# Side-chain swaps in a minibinder against a Pseudonocardia DUF3846 protein

The target is a DUF3846 domain-containing protein from an unclassified Pseudonocardia, and the sequence shown may be just one domain of it. Its site is a largely nonpolar surface formed by two helical stretches and the loops nearby.

Target sequence: MNETATIKVMTIAPNGDLSDVELPSGNVLQGLYSAIGCHCVDLLRLTDTLDMWVDDDGLMNGSAVNMPATAVAHAFGWTHQIYAGTVVLAEHSANGDTVSLRPELRAAVRGILGA

Starting minibinder, 73 residues: MEEYLKEALKGARKMLKEHPDKELAWEVFRIFAEAFVKFVTGEKKDEAILKEIKERLKKQGLTLEEFEKLYGR

One stretch of the target's site includes A71, H74, A75 and F76, and the other runs from E104 to L113. The binder faces them with its first two helices. Nothing here has been measured: all structures and effects on binding come from computational prediction. Each step makes one or more swaps in the binder and is compared with the running best, initially the starting design.

## 1. L9I

Q: L9, in the binder's first helix, rests against target I112. In your opinion, does L9I push predicted affinity up or down?

A: Down, and the variant cannot be placed on the target with confidence. Isoleucine is as nonpolar as leucine but branches closer to the backbone, which may suit the helix or the fit against target I112 less well.

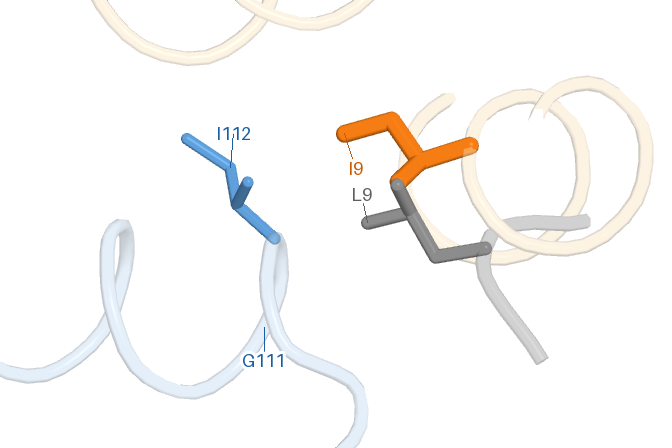
L9I beside target G111 and I112, with the old side chain gray, the new one orange and target residues blue. Here and below, any dashes link polar atoms that lie close in one sampled model; only those that persist from model to model count as bonds in the text.

## 2. L9H

Q: L9H puts a polar ring in place of the same leucine next to target I112. What is your call: keep, cut or indifferent?

A: Cut; predicted binding worsens. No reliable bound arrangement emerges. Histidine is probably a poorer partner than leucine for the hydrocarbon side chain of target I112.

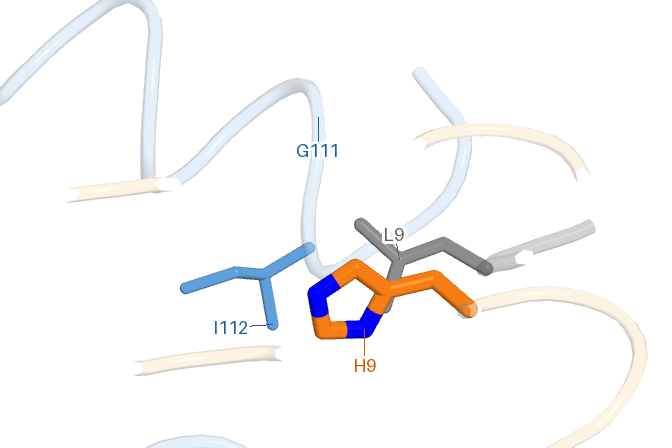
L9H with target G111 and I112.

## 3. F36A

Q: F36, in the binder's second helix, lies over target A108 and G111. Is the F36A variant expected to bind less or more avidly than the running best?

A: Less avidly, and its position on the target is uncertain. Those small target residues leave room for a partner's side chain, and alanine is likely too short to fill it.

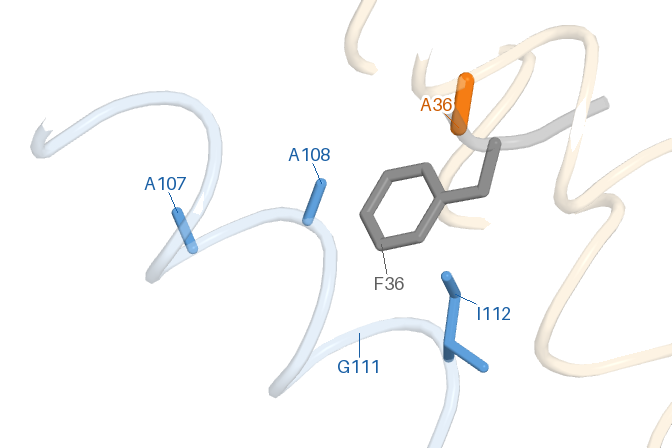
F36A with target A107, A108, G111 and I112.

## 4. F36V

Q: F36V replaces the ring over target A108 and G111 with a short, branched group. Should it go into an affinity-maturation round?

A: No; it is predicted to undermine binding. There is no dependable complex to inspect, but valine, like alanine, may lack the necessary reach.

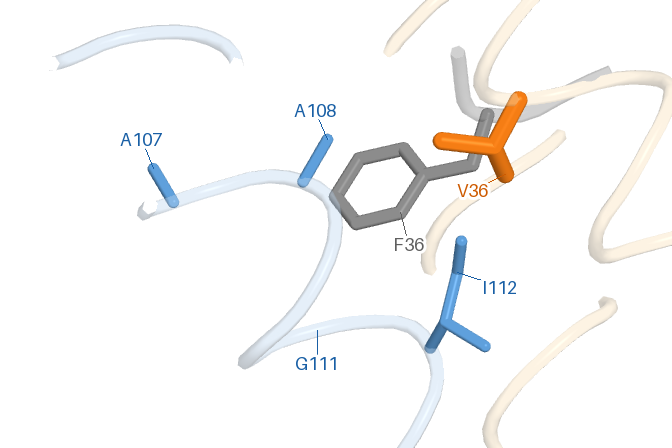
F36V facing target A107, A108, G111 and I112.

## 5. A33M/E34D

Q: In the binder's second helix, A33 sits against target I112, while E34 only grazes target A75 and F76. How does A33M/E34D change affinity?

A: It probably lowers it, according to the prediction, which settles on no clear binding mode. Methionine may crowd a tight spot, or aspartate may weaken the helix; this step cannot separate the two.

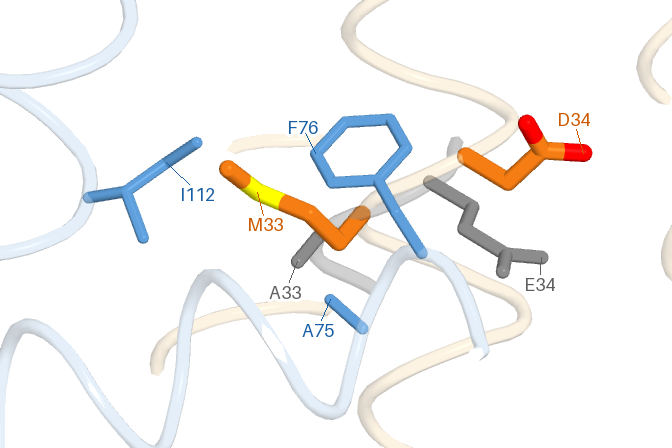
A33M/E34D with target A75, F76 and I112.

## 6. A33I

Q: Assume A33I alone is introduced, enlarging the binder side chain that meets target I112. Is binding predicted to drop?

A: Yes, it is predicted to drop, and the binder no longer docks convincingly. A plausible reading is that the helices approach too closely here to admit a bulky group, even a nonpolar one.

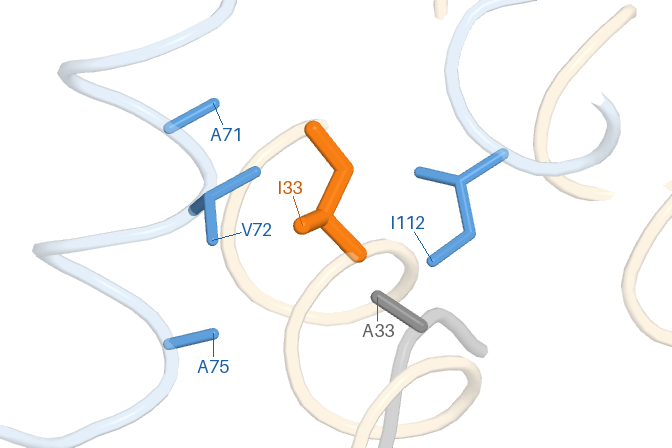
A33I with target A71, V72, A75 and I112.

## 7. A33S/V40E

Q: Binder A33 touches target I112, and V40, farther along the second helix, brushes target E104 and A108. Would you say A33S/V40E moves predicted affinity up or down?

A: Up, and both swaps enter the running best. Binder S33 retains the contact with target I112, and E40 now lies against target A108. Serine seems small enough to fit, while glutamate's longer side chain may add packing and leave its charge exposed to water. Neither swap can be credited alone.

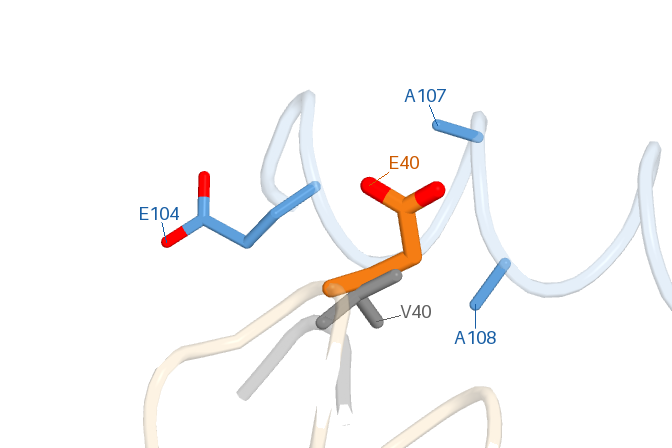
V40E with target E104, A107 and A108.

## 8. S33R/T41D

Q: Binder S33 meets target I112, and T41, on the same helix, meets target L105. Give your verdict on S33R/T41D: keep, cut or indifferent?

A: Cut; predicted binding worsens sharply, with no trustworthy placement of the binder. Both swaps bring a charge up to a nonpolar target residue, and arginine adds bulk too. Either could be responsible.

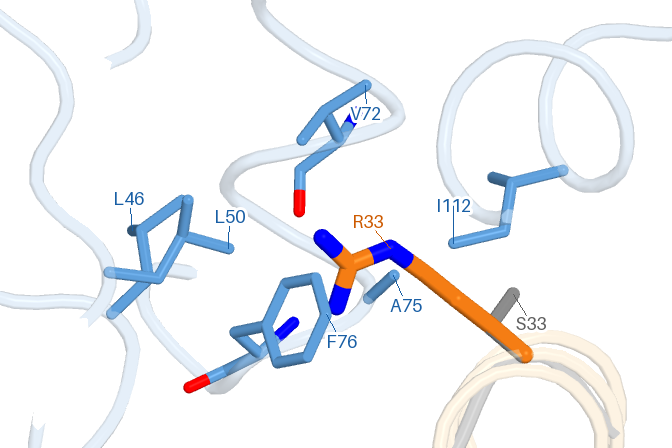
S33R, overlaid on the earlier design's pose, with target L46, L50, V72, A75, F76 and I112.

## 9. V37E

Q: V37, in the binder's second helix, leans on target F76. Can you tell whether the V37E variant binds less or more avidly than the running best?

A: Far less avidly, in the prediction, and its docking is unresolved. Burying a carboxylate beside target F76 would likely strip away its water without offering a compensating partner.

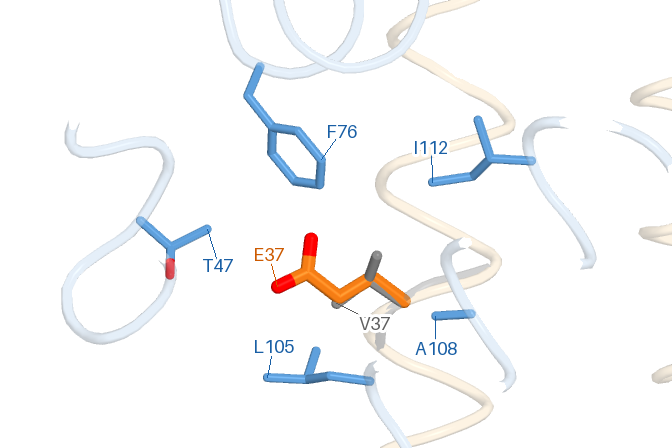
V37E, overlaid on the earlier design's pose, with target T47, F76, L105, A108 and I112.

## 10. R13V

Q: R13, in the binder's first helix, hydrogen-bonds to the backbone of target G111 and I112 and rests on target L113. Does R13V belong in an affinity-maturation round?

A: No; it is expected to undermine binding severely. No convincing complex forms. Arginine can donate hydrogen bonds to the carbonyls left exposed at the end of a helix, and valine cannot, so the swap probably removes an anchor.

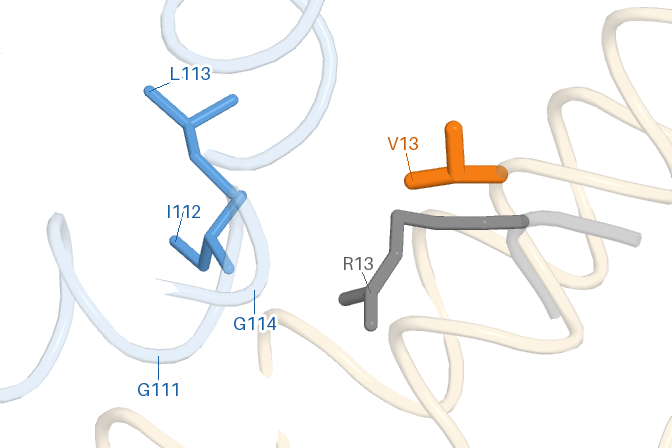
R13V with target G111, I112, L113 and G114.

## 11. E34Q

Q: Binder E34 makes only glancing contact with target A75. What does E34Q, which trades its acid for an amide, do to affinity?

A: It raises predicted affinity, so Q34 joins the running best. The glutamine hydrogen-bonds to the backbone of target H74 and sits against target A75. Unlike a carboxylate, an amide can donate to a backbone carbonyl, which may explain the gain.

Other contacts shift too. Binder W26 gains target M67, and binder R30 leaves target A75 to touch and hydrogen-bond with target H74. Binder F29 and T41 lose target A75 and L105, respectively.

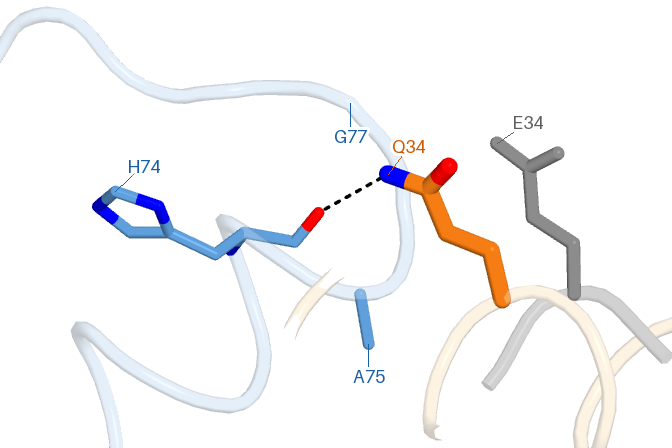
E34Q with target H74, A75 and G77.

## 12. R13F/W26I

Q: Binder R13 bonds to the target backbone at G111 and I112, while W26, in the binder's second helix, covers target M67, A71 and H74. Suppose R13F/W26I is introduced. Is binding predicted to fall?

A: Yes, it is predicted to fall steeply, leaving the bound arrangement in doubt. Phenylalanine cannot reproduce arginine's hydrogen bonds, and isoleucine offers less surface than tryptophan. Both may matter, though their shares are unknown.

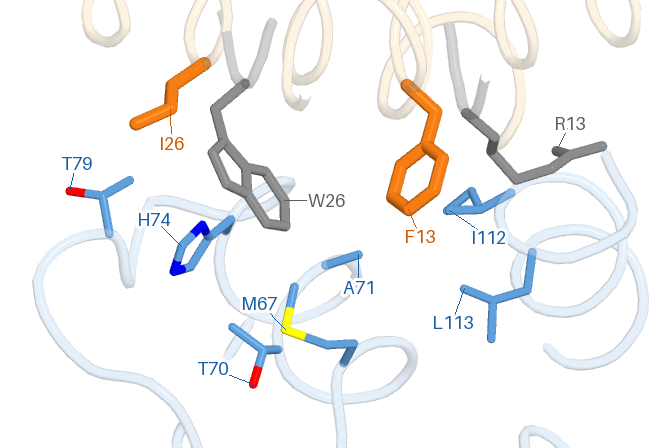
R13F/W26I with target M67, A71, H74, I112 and L113.

## 13. S33R

Q: Binder S33 now nestles against target A75 and I112. Do you think S33R on its own sends computed affinity up or down?

A: Far down, with no reliable fit to the target. Arginine is therefore damaging even without T41D. Together with A33I, this suggests that the position has little room for a large side chain, charged or otherwise.

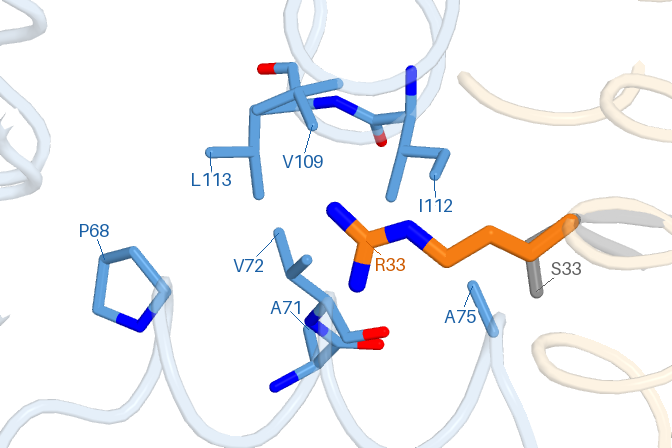
S33R, overlaid on the earlier design's pose, with target A71, V72, A75, V109 and I112.

## 14. R13M

Q: R13M puts a long, uncharged side chain where the binder's arginine bonds to the backbone of target G111 and I112 and touches L113. Keep, cut or indifferent?

A: Cut; modelled binding is much worse. Binder M13 makes no consistent contact with the target. Since both valine and methionine fall short, arginine's charged, hydrogen-bonding tip is probably what counts, and length alone does not replace it.

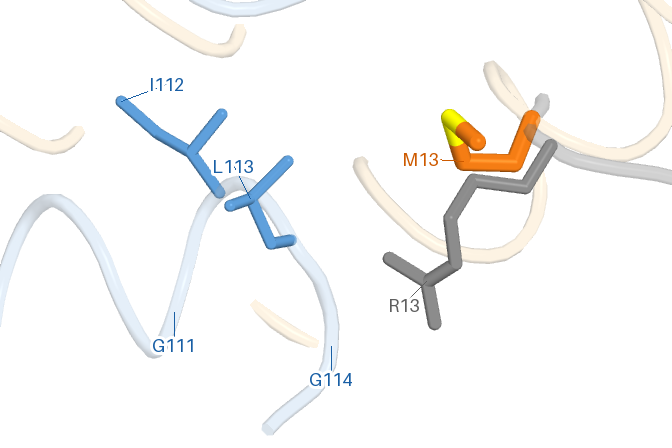
R13M with target G111, I112, L113 and G114.

## 15. L9F

Q: At this stage binder L9 only skims target G111 and I112. Would the L9F variant bind less or more avidly than the running best?

A: Much less avidly, by prediction, and it finds no well-defined place on the target. Leucine's light contact does not explain so large a loss. With isoleucine and histidine also faring worse, its shape may matter to the binder's own packing.

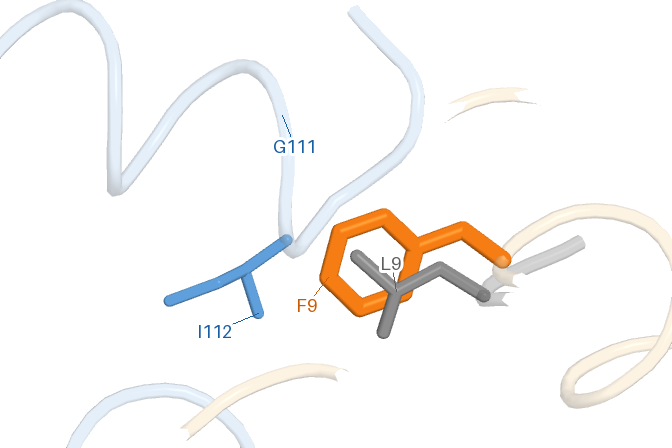
L9F with target G111 and I112.

## 16. F36M

Q: Binder F36 still covers target A108 and G111. Should F36M, which exchanges the ring for an unbranched chain, go forward to affinity maturation?

A: Yes; it is predicted to boost binding greatly, and the variant becomes the running best. Binder M36 covers the same target residues. Binder L9 regains target I112, and binder F29 and R30 return to target A75. Lost are binder W26's contact with target M67, R30's hydrogen bond to target H74 and S33's contact with target A75.

Methionine has the reach that alanine and valine lack and is more flexible than phenylalanine, which may let the helices settle together better.

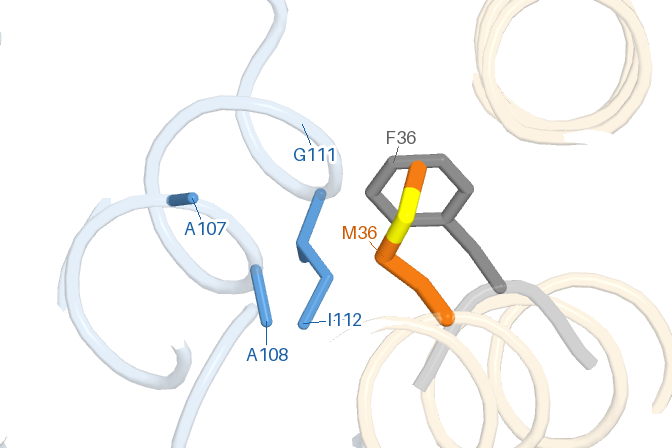
F36M with target A107, A108, G111 and I112.

## 17. R30T/V37Y

Q: On the binder's second helix, R30 touches target A75, and V37 touches target F76 and L105. How does R30T/V37Y affect affinity?

A: It is predicted to raise it, and both swaps are carried forward. Binder T30 stays on target A75. Binder Y37 keeps target F76 and L105 and reaches T47 in a target loop, both touching it and forming a hydrogen bond. Binder M36 also gains target I112. Tyrosine's ring and hydroxyl seem suited to a nonpolar patch with a polar rim, but its effect cannot be separated from that of R30T.

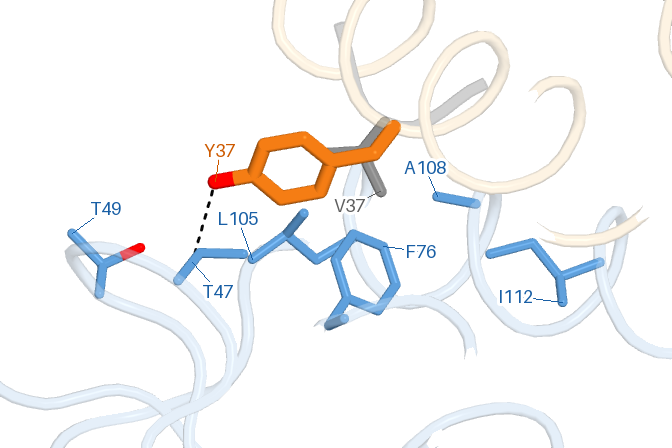
V37Y with target T47, T49, F76 and L105.

## 18. T30N

Q: Binder T30 rests on target A75. If T30N is introduced, is binding predicted to drop?

A: Yes, predicted binding drops, so T30 stays. Binder N30 touches target H74 and A75 and hydrogen-bonds to H74, but binder F29 loses target A75. The added bond may be worth less than the lost packing, since exposed polar groups can already bond to water.

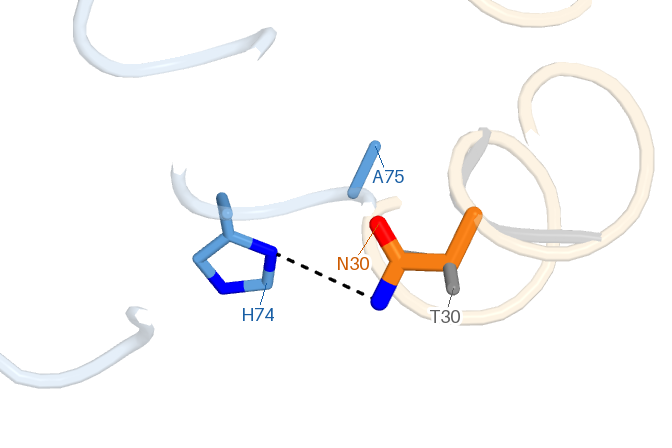
T30N with target H74 and A75.

## The final design

The overall best is the design from step 17. It carries R30T/A33S/E34Q/F36M/V37Y/V40E, has a confidently modelled interface and is predicted to bind far better than the starting design.

Final sequence: MEEYLKEALKGARKMLKEHPDKELAWEVFTIFSQAMYKFETGEKKDEAILKEIKERLKKQGLTLEEFEKLYGR

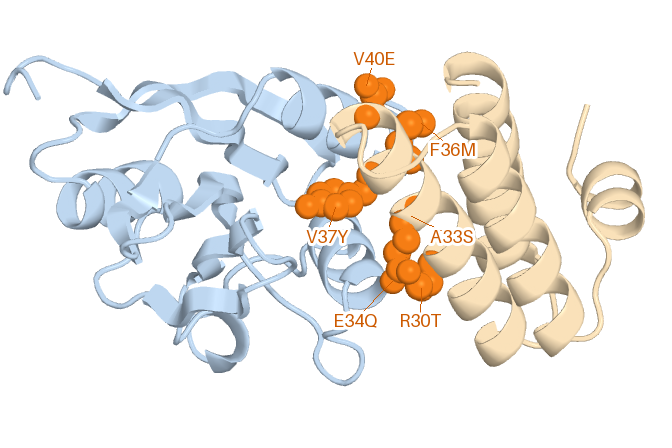
The whole final complex, with the target pale blue, the binder pale orange and side chains that differ from the start as orange spheres.

## What this target wants from a binder

The predictions favor close packing around target I112, which binder L9, F29, S33 and M36 all touch. Leucine is preferred at binder position 9, and a small side chain at 33. Position 36 does best with long, flexible methionine over target A108 and G111.

Around this core, they favor hydrogen-bond donors aimed at the target's backbone. In the final design, binder R13 bonds to the backbone of target I112, and binder Q34 to that of target A75.

Three further choices are favored only as halves of paired swaps: binder Y37 spanning target T47, F76 and L105; binder T30 on target A75; and binder E40 along target E104, A107 and A108. The same caveat applies to serine over alanine at 33. Binder W26 covers target A71 and H74, and binder T41 meets target L105, but neither is tested alone, and binder F29 is never varied.

In the binder, the predictions argue against bulk at 33, short side chains at 36, a negative charge at 37, asparagine at 30 and nonpolar replacements for R13. An added hydrogen bond does not ensure a predicted gain, so check what happens to the packing around it.